The target was the Veg protein from the Terrabacteria group.

Target sequence: MMKQMDVNKVRNAVKSHTGKKVKVRINRGRHRIDETIGVISETYPSIFLVKTQGNSDMPVRTMSYSYTDVLTKDVQLILCR

Starting nanobody (VHH), numbered sequentially along the chain: QVQLVESGGGLVQPGGSLRLSCAASRSLGGILYVGWYRQAPGKERESVASHRLGGGTSYADSVKGRFTISRDNAKNTVYLQMNSLKPEDTAVYYCTTRRLFEEEPSWGQGTQVTVSS

The two are predicted to dock like this:
Amino acid sequence: MMKQMDVNKVRNAVKSHTGKKVKVRINRGRHRIDETIGVISETYPSIFLVKTQGNSDMPVRTMSYSYTDVLTKDVQLILCR
Amino acid sequence: QVQLVESGGGLVQPGGSLRLSCAASRSLGGILYVGWYRQAPGKERESVASHRLGGGTSYADSVKGRFTISRDNAKNTVYLQMNSLKPEDTAVYYCTTRRLFEEEPSWGQGTQVTVSS
Repeated sequence: MMKQMDVNKVRNAVKSHTGKKVKVRINRGRHRIDETIGVISETYPSIFLVKTQGNSDMPVRTMSYSYTDVLTKDVQLILCR
Repeated sequence: QVQLVESGGGLVQPGGSLRLSCAASRSLGGILYVGWYRQAPGKERESVASHRLGGGTSYADSVKGRFTISRDNAKNTVYLQMNSLKPEDTAVYYCTTRRLFEEEPSWGQGTQVTVSS
């Protein structure tokens, strides 16, 4: 059962890391874990945005994640050095 | 890294009580998980009690109704109240936390609990 106060705690932590570079680890099931590196760019009441680095063939992408997914551990945020 | 220091262990008779404390060296803000594990000689480390942000509190079946996890955020301290202790509870007890934005959990060095007549 998700409490709004738990969502608020995650939102506040993510907001305090706006502008920070993070590794986003996503469990996709079937023993697959994807990792993406990006910067937390914006925070909204229920979601936050991460801008990923592009390469010569791919543009910078903006990804969105919910604070609920962080609570359920479908999305793990790791601060980059 | 958060340093965790457990205290409150000792020798106690069966049926007795102990309260373990786990003091954190830094604020526990952003904690995703806090828990207590124990390891008896010759056995693997096992979860005893835990509290997960968004997931509530869990206890091992062997300690339900006897142990209570709690915390005091102002003191950056986590507690394990252990009542009705049994010889089977004899182990080294470890505190662990995982913060948001950290890849690996932090562990304390452990405190010995011995339940013997």

All structures and binding outcomes described here were computed, and none was measured.

## Round 1

The nanobody received p.Arg52Gln in CDR2 and p.Phe101Leu in CDR3. Predicted affinity was lower than for the starting design, which remained the baseline (the best design so far). Neither could be placed reliably on the target, so no contacts explained the difference.

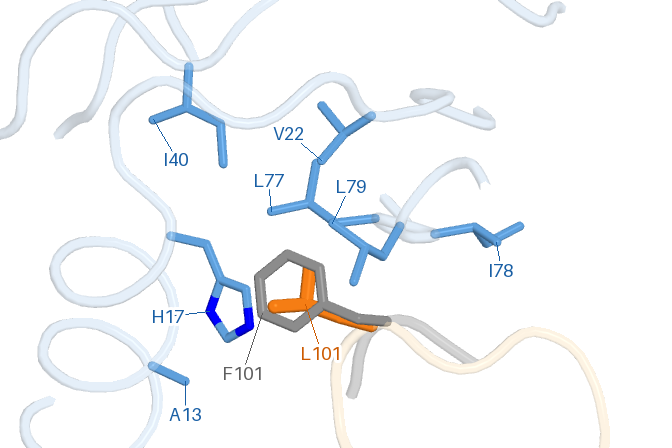
Binder p.Phe101Leu (old side chain gray, new orange) is shown with target residues in blue, including Ala13, His17, Leu77 and Leu79. Throughout, dashed lines are the polar contacts of just the one model drawn; the discussion ignores those that don't recur across predictions.

## Round 2

Combining p.Gly55Ser in CDR2 with p.Leu100Ile, p.Phe101Leu and p.Pro105Glu in CDR3 gave higher predicted affinity and a new baseline. A defined binding mode emerged. Binder Ile100 rested against Val10 and Ala13 of a target helix. Binder Leu101 touched target Ala13, His17 and Leu77, and formed a main-chain hydrogen bond with the backbone of target Leu79, on a strand. Ser55 and Glu105 had no lasting partners.

The aliphatic pair plausibly suited this largely nonpolar surface, but no substitution could be credited individually, and Leu101 had not sufficed in round 1.

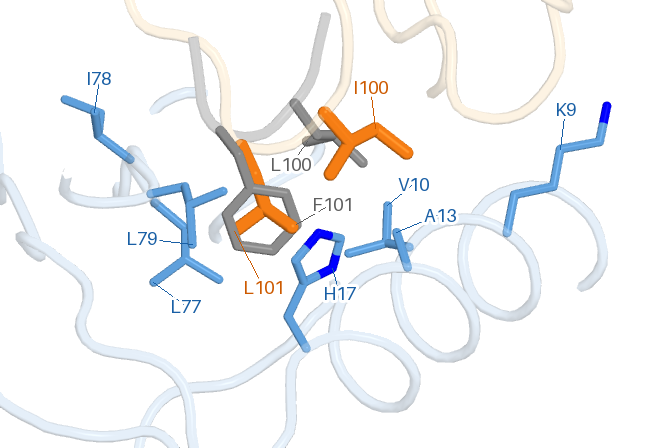
Binder p.Phe101Leu and p.Leu100Ile are shown with target Val10, Ala13, His17, Leu77 and Leu79.

## Round 3

Predicted affinity was higher with p.Leu32Trp alone, in CDR1, and the substitution was carried forward. The leucine had made no persistent contact, whereas the tryptophan lay against target Val70, Leu71 and Lys73. Its broad ring probably covered nonpolar surface beyond the leucine's reach.

Binder Arg52 meanwhile lost a hydrogen bond to the backbone of target Leu71 and its contact with target Lys73. Separating those positive charges may also have helped.

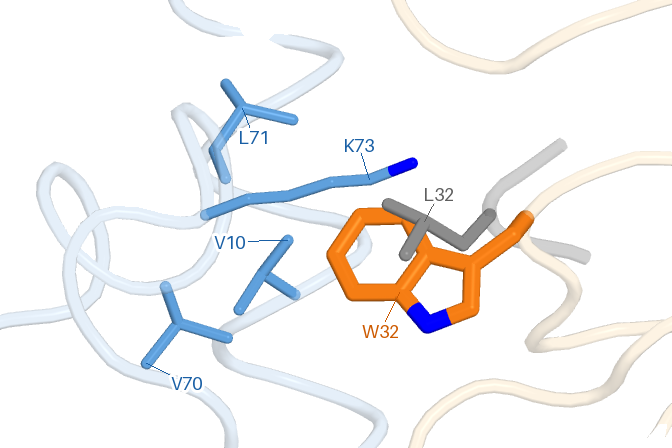
Binder p.Leu32Trp is shown with target Val10, Val70, Leu71 and Lys73.

## Round 4

With p.Leu53Phe in CDR2 and p.Leu101Phe in CDR3, predicted affinity was far lower, and the baseline stood. Binder Leu53 had sat against target Asp6, Lys9 and Leu71, and binder Leu101 against target His17 and Leu77. The variant had no reliable binding mode. A rigid aromatic ring may have fitted poorly at either site, but this round could not separate them.

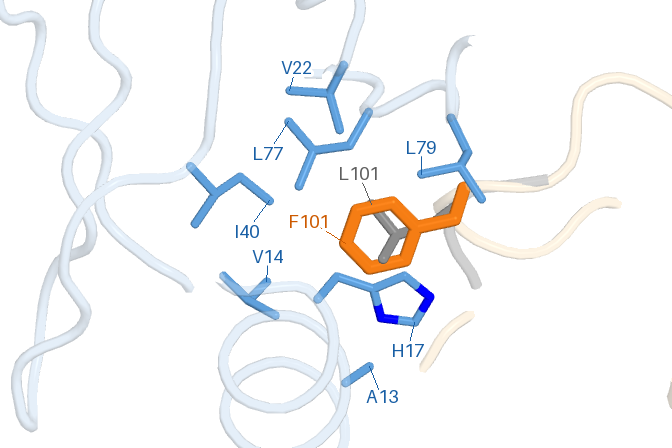
Binder p.Leu101Phe is shown with target Ala13, Val14, His17, Leu77 and Leu79.

## Round 5

The CDR3 pair p.Leu101Phe and p.Glu103Asn gave lower predicted affinity and was not kept. Phe101 preserved the backbone bond to target Leu79 and the contacts with target His17 and Leu77, and also reached target Ala13, Val14, Val22 and Ile40. However, binder Ile100 lost target Ala13. Asn103 still touched target Ile78 but lacked the glutamate's salt bridge to target Arg25.

Either loss might have outweighed the wider contact. Because the complex survived with Phe101 here, Phe53 became the likelier cause of the round 4 result.

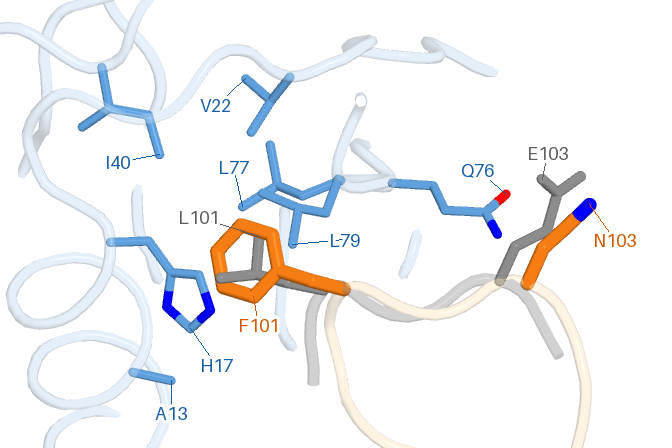
Binder p.Leu101Phe and p.Glu103Asn are shown with target Ala13, His17, Val22, Ile40 and Leu77.

## Round 6

Two CDR1 substitutions, p.Gly29Asp and p.Ile31Val, yielded higher predicted affinity and entered the baseline. Asp29 grazed target Lys9, where the glycine had had no regular partner, and binder Trp32 gained contact with target Val10. Position 31 stayed out of the interface. An acid near the lysine and a resettled loop were both plausible contributors.

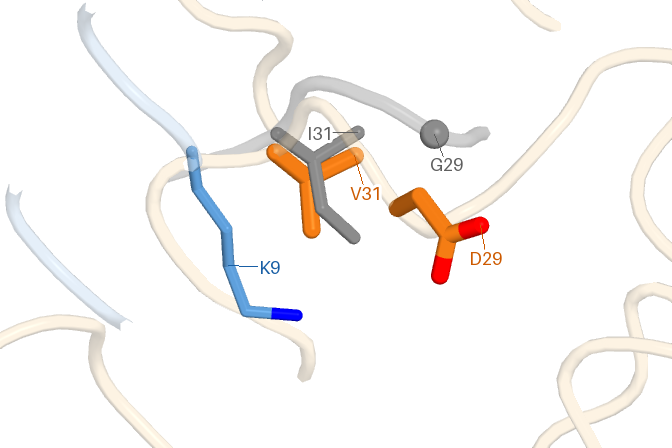
Binder p.Gly29Asp and p.Ile31Val are shown with target Lys9.

## Round 7

This round joined p.Trp32Pro in CDR1 to p.Ile100Met, p.Glu102Asp and p.Glu103Asp in CDR3. Predicted affinity was much lower, and none was retained. In the baseline, Trp32 had covered target Val10, Val70, Leu71 and Lys73, and Ile100 had touched target Val10 and Ala13. Binder Glu102 had formed a salt bridge with target Arg81, while Glu103 met target Ile78.

No dependable complex remained. Losing the tryptophan ring was a likely cause, although the more flexible methionine and shorter acids could have contributed.

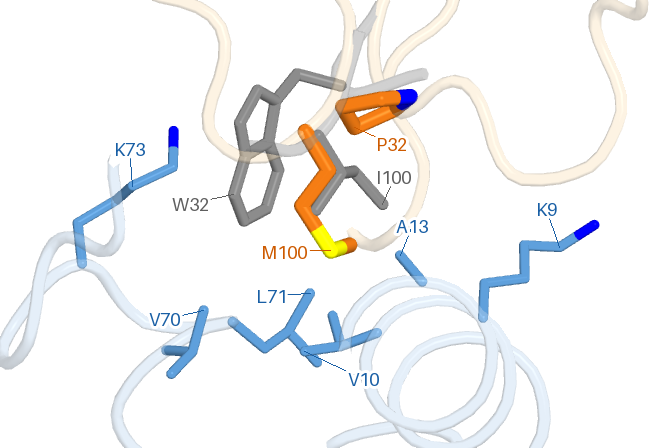
Binder p.Trp32Pro and p.Ile100Met are overlaid on the earlier design's pose, with target Val10, Ala13, Val70, Leu71 and Lys73.

## Round 8

Introducing p.Leu28Ile in CDR1 and p.Gly54Met in CDR2 led to higher predicted affinity, and this variant became the baseline. Met54 kept the hydrogen bond from its backbone to target Asp6 and added side-chain contact with target Leu71, a natural partner for a flexible, nonpolar residue. Position 28 had no stable contact before or after.

Elsewhere, binder Asp29 gained a salt bridge and a backbone hydrogen bond to target Lys9, while Trp32 lost target Val10. The gain could have reflected the methionine, a shift in CDR1, or both.

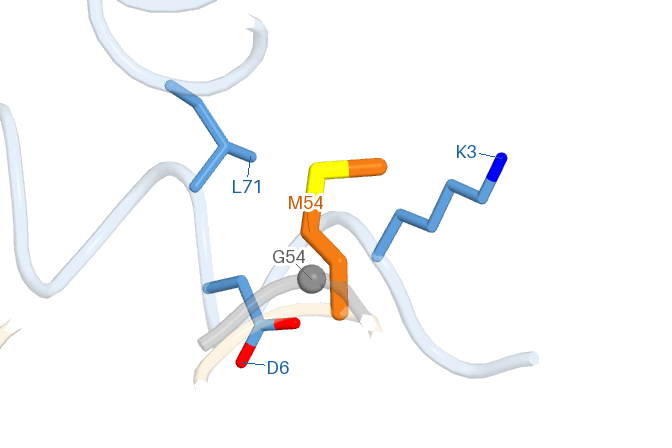
Binder p.Gly54Met is shown with target Lys3, Asp6 and Leu71.

## Round 9

On its own, p.Val34Met in CDR1 left predicted affinity far lower and was discarded. Val34 had not engaged the target, yet the variant could not be placed reliably, so direct contacts offered no explanation. The longer side chain may have disturbed the nanobody's own packing beneath the loops.

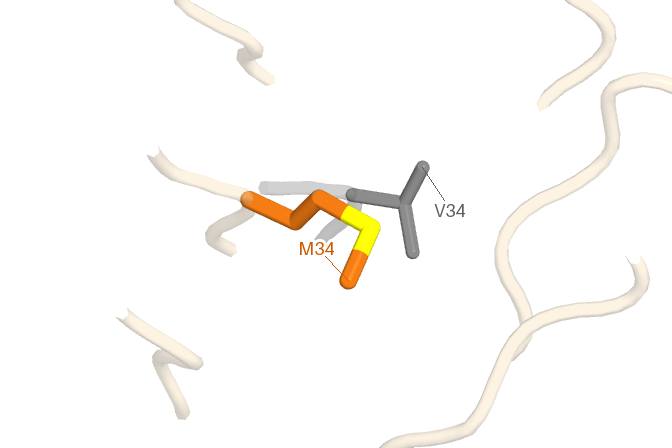
Binder p.Val34Met is shown, with no target residue close enough to draw.

## Round 10

Predicted affinity was essentially unchanged by p.Ser58Glu in CDR2, and the baseline was kept. Neither serine nor glutamate interacted consistently with the target, so the added charge apparently had no partner.

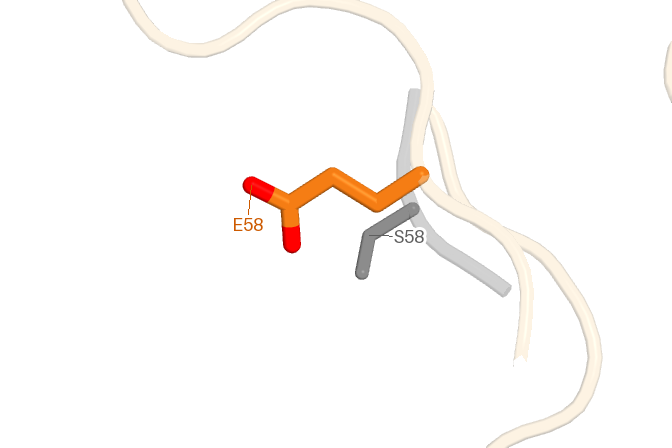
Binder p.Ser58Glu is shown without target residues, none being near enough.

## Round 11

Pairing p.Ser58Glu with p.Arg99Gly in CDR3 left predicted affinity about the same, and neither was adopted. Both positions lacked lasting target contacts before and after, suggesting that the Arg99 side chain was dispensable. Binder Asp29 lost its backbone hydrogen bond to target Lys9 without evident cost.

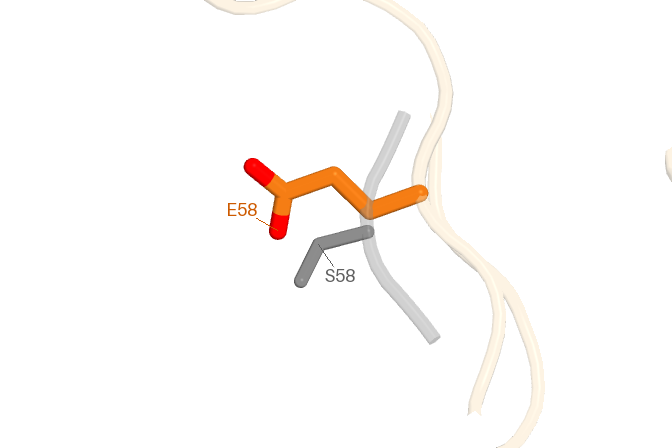
Binder p.Ser58Glu is shown, with the target too distant to draw.

## Round 12

The substitutions were p.Trp32Ala in CDR1, p.Leu53Gln in CDR2, and p.Arg98Lys and p.Leu101Ile in CDR3. Much lower predicted affinity left the baseline in place, and no credible complex was obtained.

Alanine removed the ring covering target Val70, Leu71 and Lys73, and glutamine made the neighbor of target Leu71 polar. Isoleucine reshaped the side chain that had met target His17 and Leu77, while lysine preserved the positive charge that had lain near target Lys73. Lost nonpolar contact was a reasonable explanation, but no single substitution was isolated.

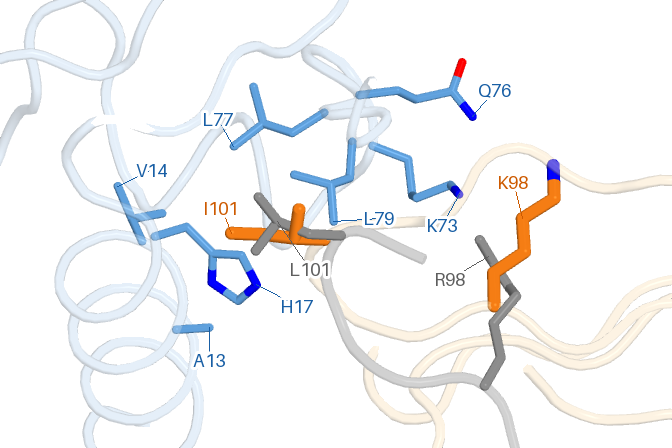
Binder p.Leu101Ile and p.Arg98Lys are shown with target His17, Lys73, Leu77 and Leu79.

## Round 13

In CDR2, p.Thr57Ser together with p.Ser58Glu gave far lower predicted affinity and was rejected. Neither original residue had bound the target persistently, so contacts did not explain the loss of a defined binding mode. Since p.Ser58Glu alone had been neutral, the result implicated p.Thr57Ser or the combination. Threonine's branched side chain may have helped hold CDR2 in shape.

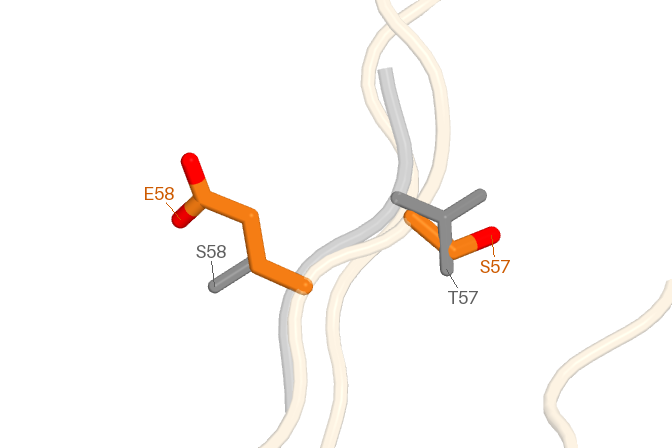
Binder p.Thr57Ser and p.Ser58Glu are overlaid on the earlier design's pose, with no target residue in drawing range.

## Round 14

A variant carried p.Asp29Leu in CDR1 with p.Leu101Gly, p.Glu102Asp and p.Glu103Leu in CDR3. Its predicted affinity was much lower, and the baseline held. Leu29 could not replace the salt bridge to target Lys9, and Gly101 had no side chain for target His17 and Leu77. Glycine may also have loosened the backbone that had bonded to target Leu79.

Binder Glu103 had touched target Ile78, which Glu102 only brushed. With the complex no longer defined, the individual effects remained unresolved.

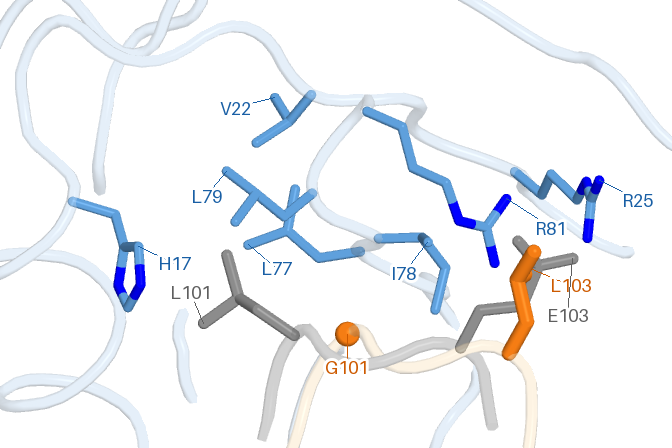
Binder p.Leu101Gly and p.Glu103Leu are overlaid on the earlier design's pose, with target His17, Arg25, Leu77, Ile78 and Leu79.

## Round 15

The reversion p.Met54Gly in CDR2, with p.Arg98Asn in CDR3, resulted in lower predicted affinity and was not carried forward. Gly54 retained the backbone bond to target Asp6 but lost target Leu71, and binder Asp29 lost its backbone bond to target Lys9. Asn98 removed the positive charge near target Lys73 and formed no lasting contact.

Any electrostatic relief was apparently insufficient. The result agreed with round 8 in suggesting a role for Met54, again without isolating it.

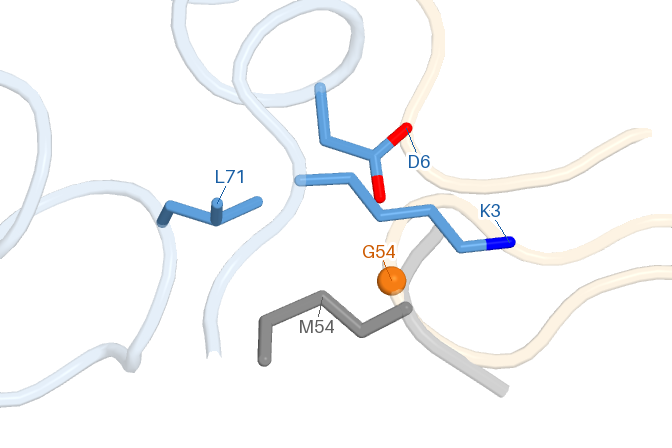
Binder p.Met54Gly is shown with target Lys3, Asp6 and Leu71.

## Round 16

For p.Met54Trp in CDR2 plus p.Glu103Phe in CDR3, predicted affinity was far lower, so the baseline was unchanged. The variant had no dependable position on the target. Tryptophan may have been too bulky where methionine had met target Asp6 and Leu71. Alternatively, phenylalanine may have fitted poorly where the charged, flexible glutamate had met target Ile78.

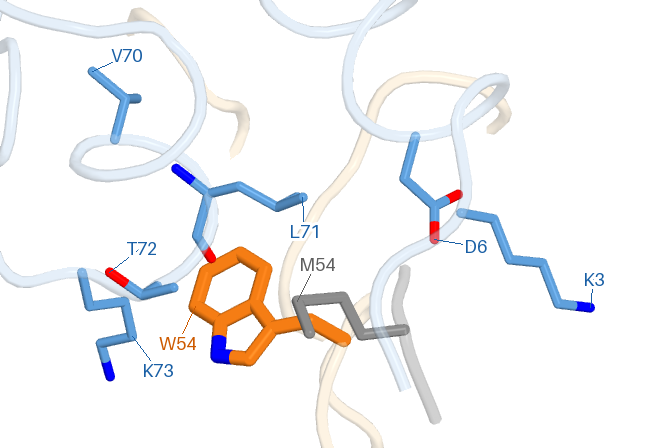
Binder p.Met54Trp is shown with target Asp6, Val70, Leu71 and Lys73.

## Round 17

Substituting p.Leu53Pro in CDR2 and p.Leu101Val in CDR3 produced much lower predicted affinity, and neither was kept. The binding mode was again unresolved. Proline could have distorted CDR2 while removing the leucine that had met target Asp6, Lys9 and Leu71. The shorter valine may have fallen short of target His17 and Leu77.

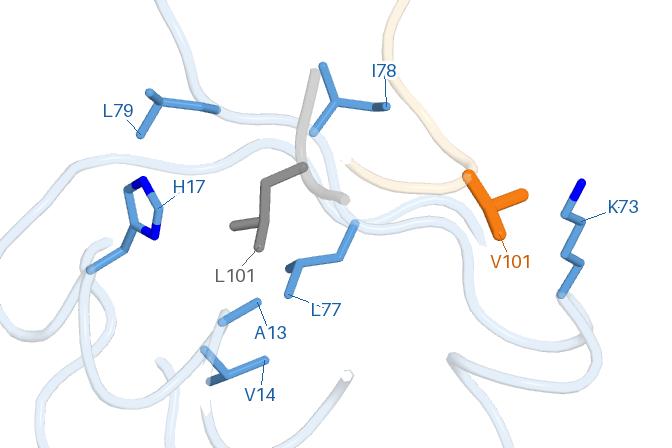
Binder p.Leu101Val is overlaid on the earlier design's pose, with target His17, Leu77 and Leu79.

## Final design

The best design was the round 8 variant, carrying p.Leu28Ile, p.Gly29Asp, p.Ile31Val, p.Leu32Trp, p.Gly54Met, p.Gly55Ser, p.Leu100Ile, p.Phe101Leu and p.Pro105Glu. Its predicted affinity was far higher than that of the starting design, although the modelled interface was only moderately certain.

Final sequence: QVQLVESGGGLVQPGGSLRLSCAASRSIDGVWYVGWYRQAPGKERESVASHRLMSGTSYADSVKGRFTISRDNAKNTVYLQMNSLKPEDTAVYYCTTRRILEEEESWGQGTQVTVSS

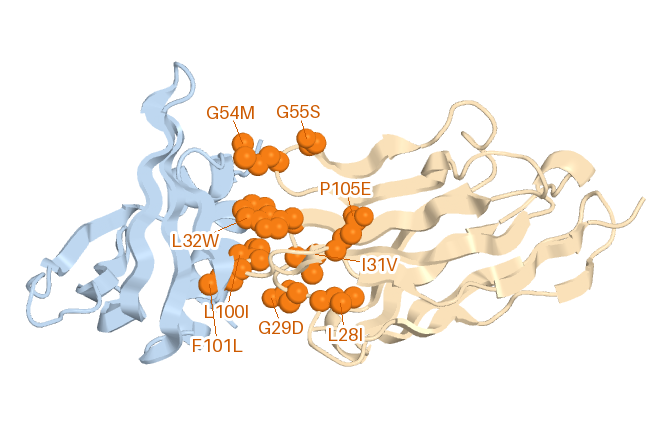
The whole final complex is shown with the target in pale blue, the binder in pale orange and side chains differing from the start as orange spheres.

## What the predictions favored

The predictions favored nonpolar coverage of two target regions. Around target Leu71, the binder used a large aromatic at position 32, which also reached target Val70 and Lys73, along with leucine at 53 and flexible methionine at 54. In the other region, binder Ile100 met target Lys9, Val10 and Ala13, and Leu101 met target His17 and Leu77. Of these choices, only Trp32 was tested alone.

Polar contacts completed the interface: an acid at binder position 29 paired with target Lys9, and the backbone at 54 and 101 bonded to target Asp6 and Leu79, respectively. Binder Glu103 lay against target Ile78. Binder Arg98 remained near the like charge of target Lys73, but neither variant replacing it improved on the baseline.

The predictions disfavored variants that shrank binder residue 32, replaced the leucines at 53 or 101, or put glycine or tryptophan in place of Met54, although all carried other substitutions too. They also argued against methionine at 34 and, less directly, serine at 57, both outside the contact surface. Glutamate at 58 and glycine at 99 were tolerated but brought no predicted gain.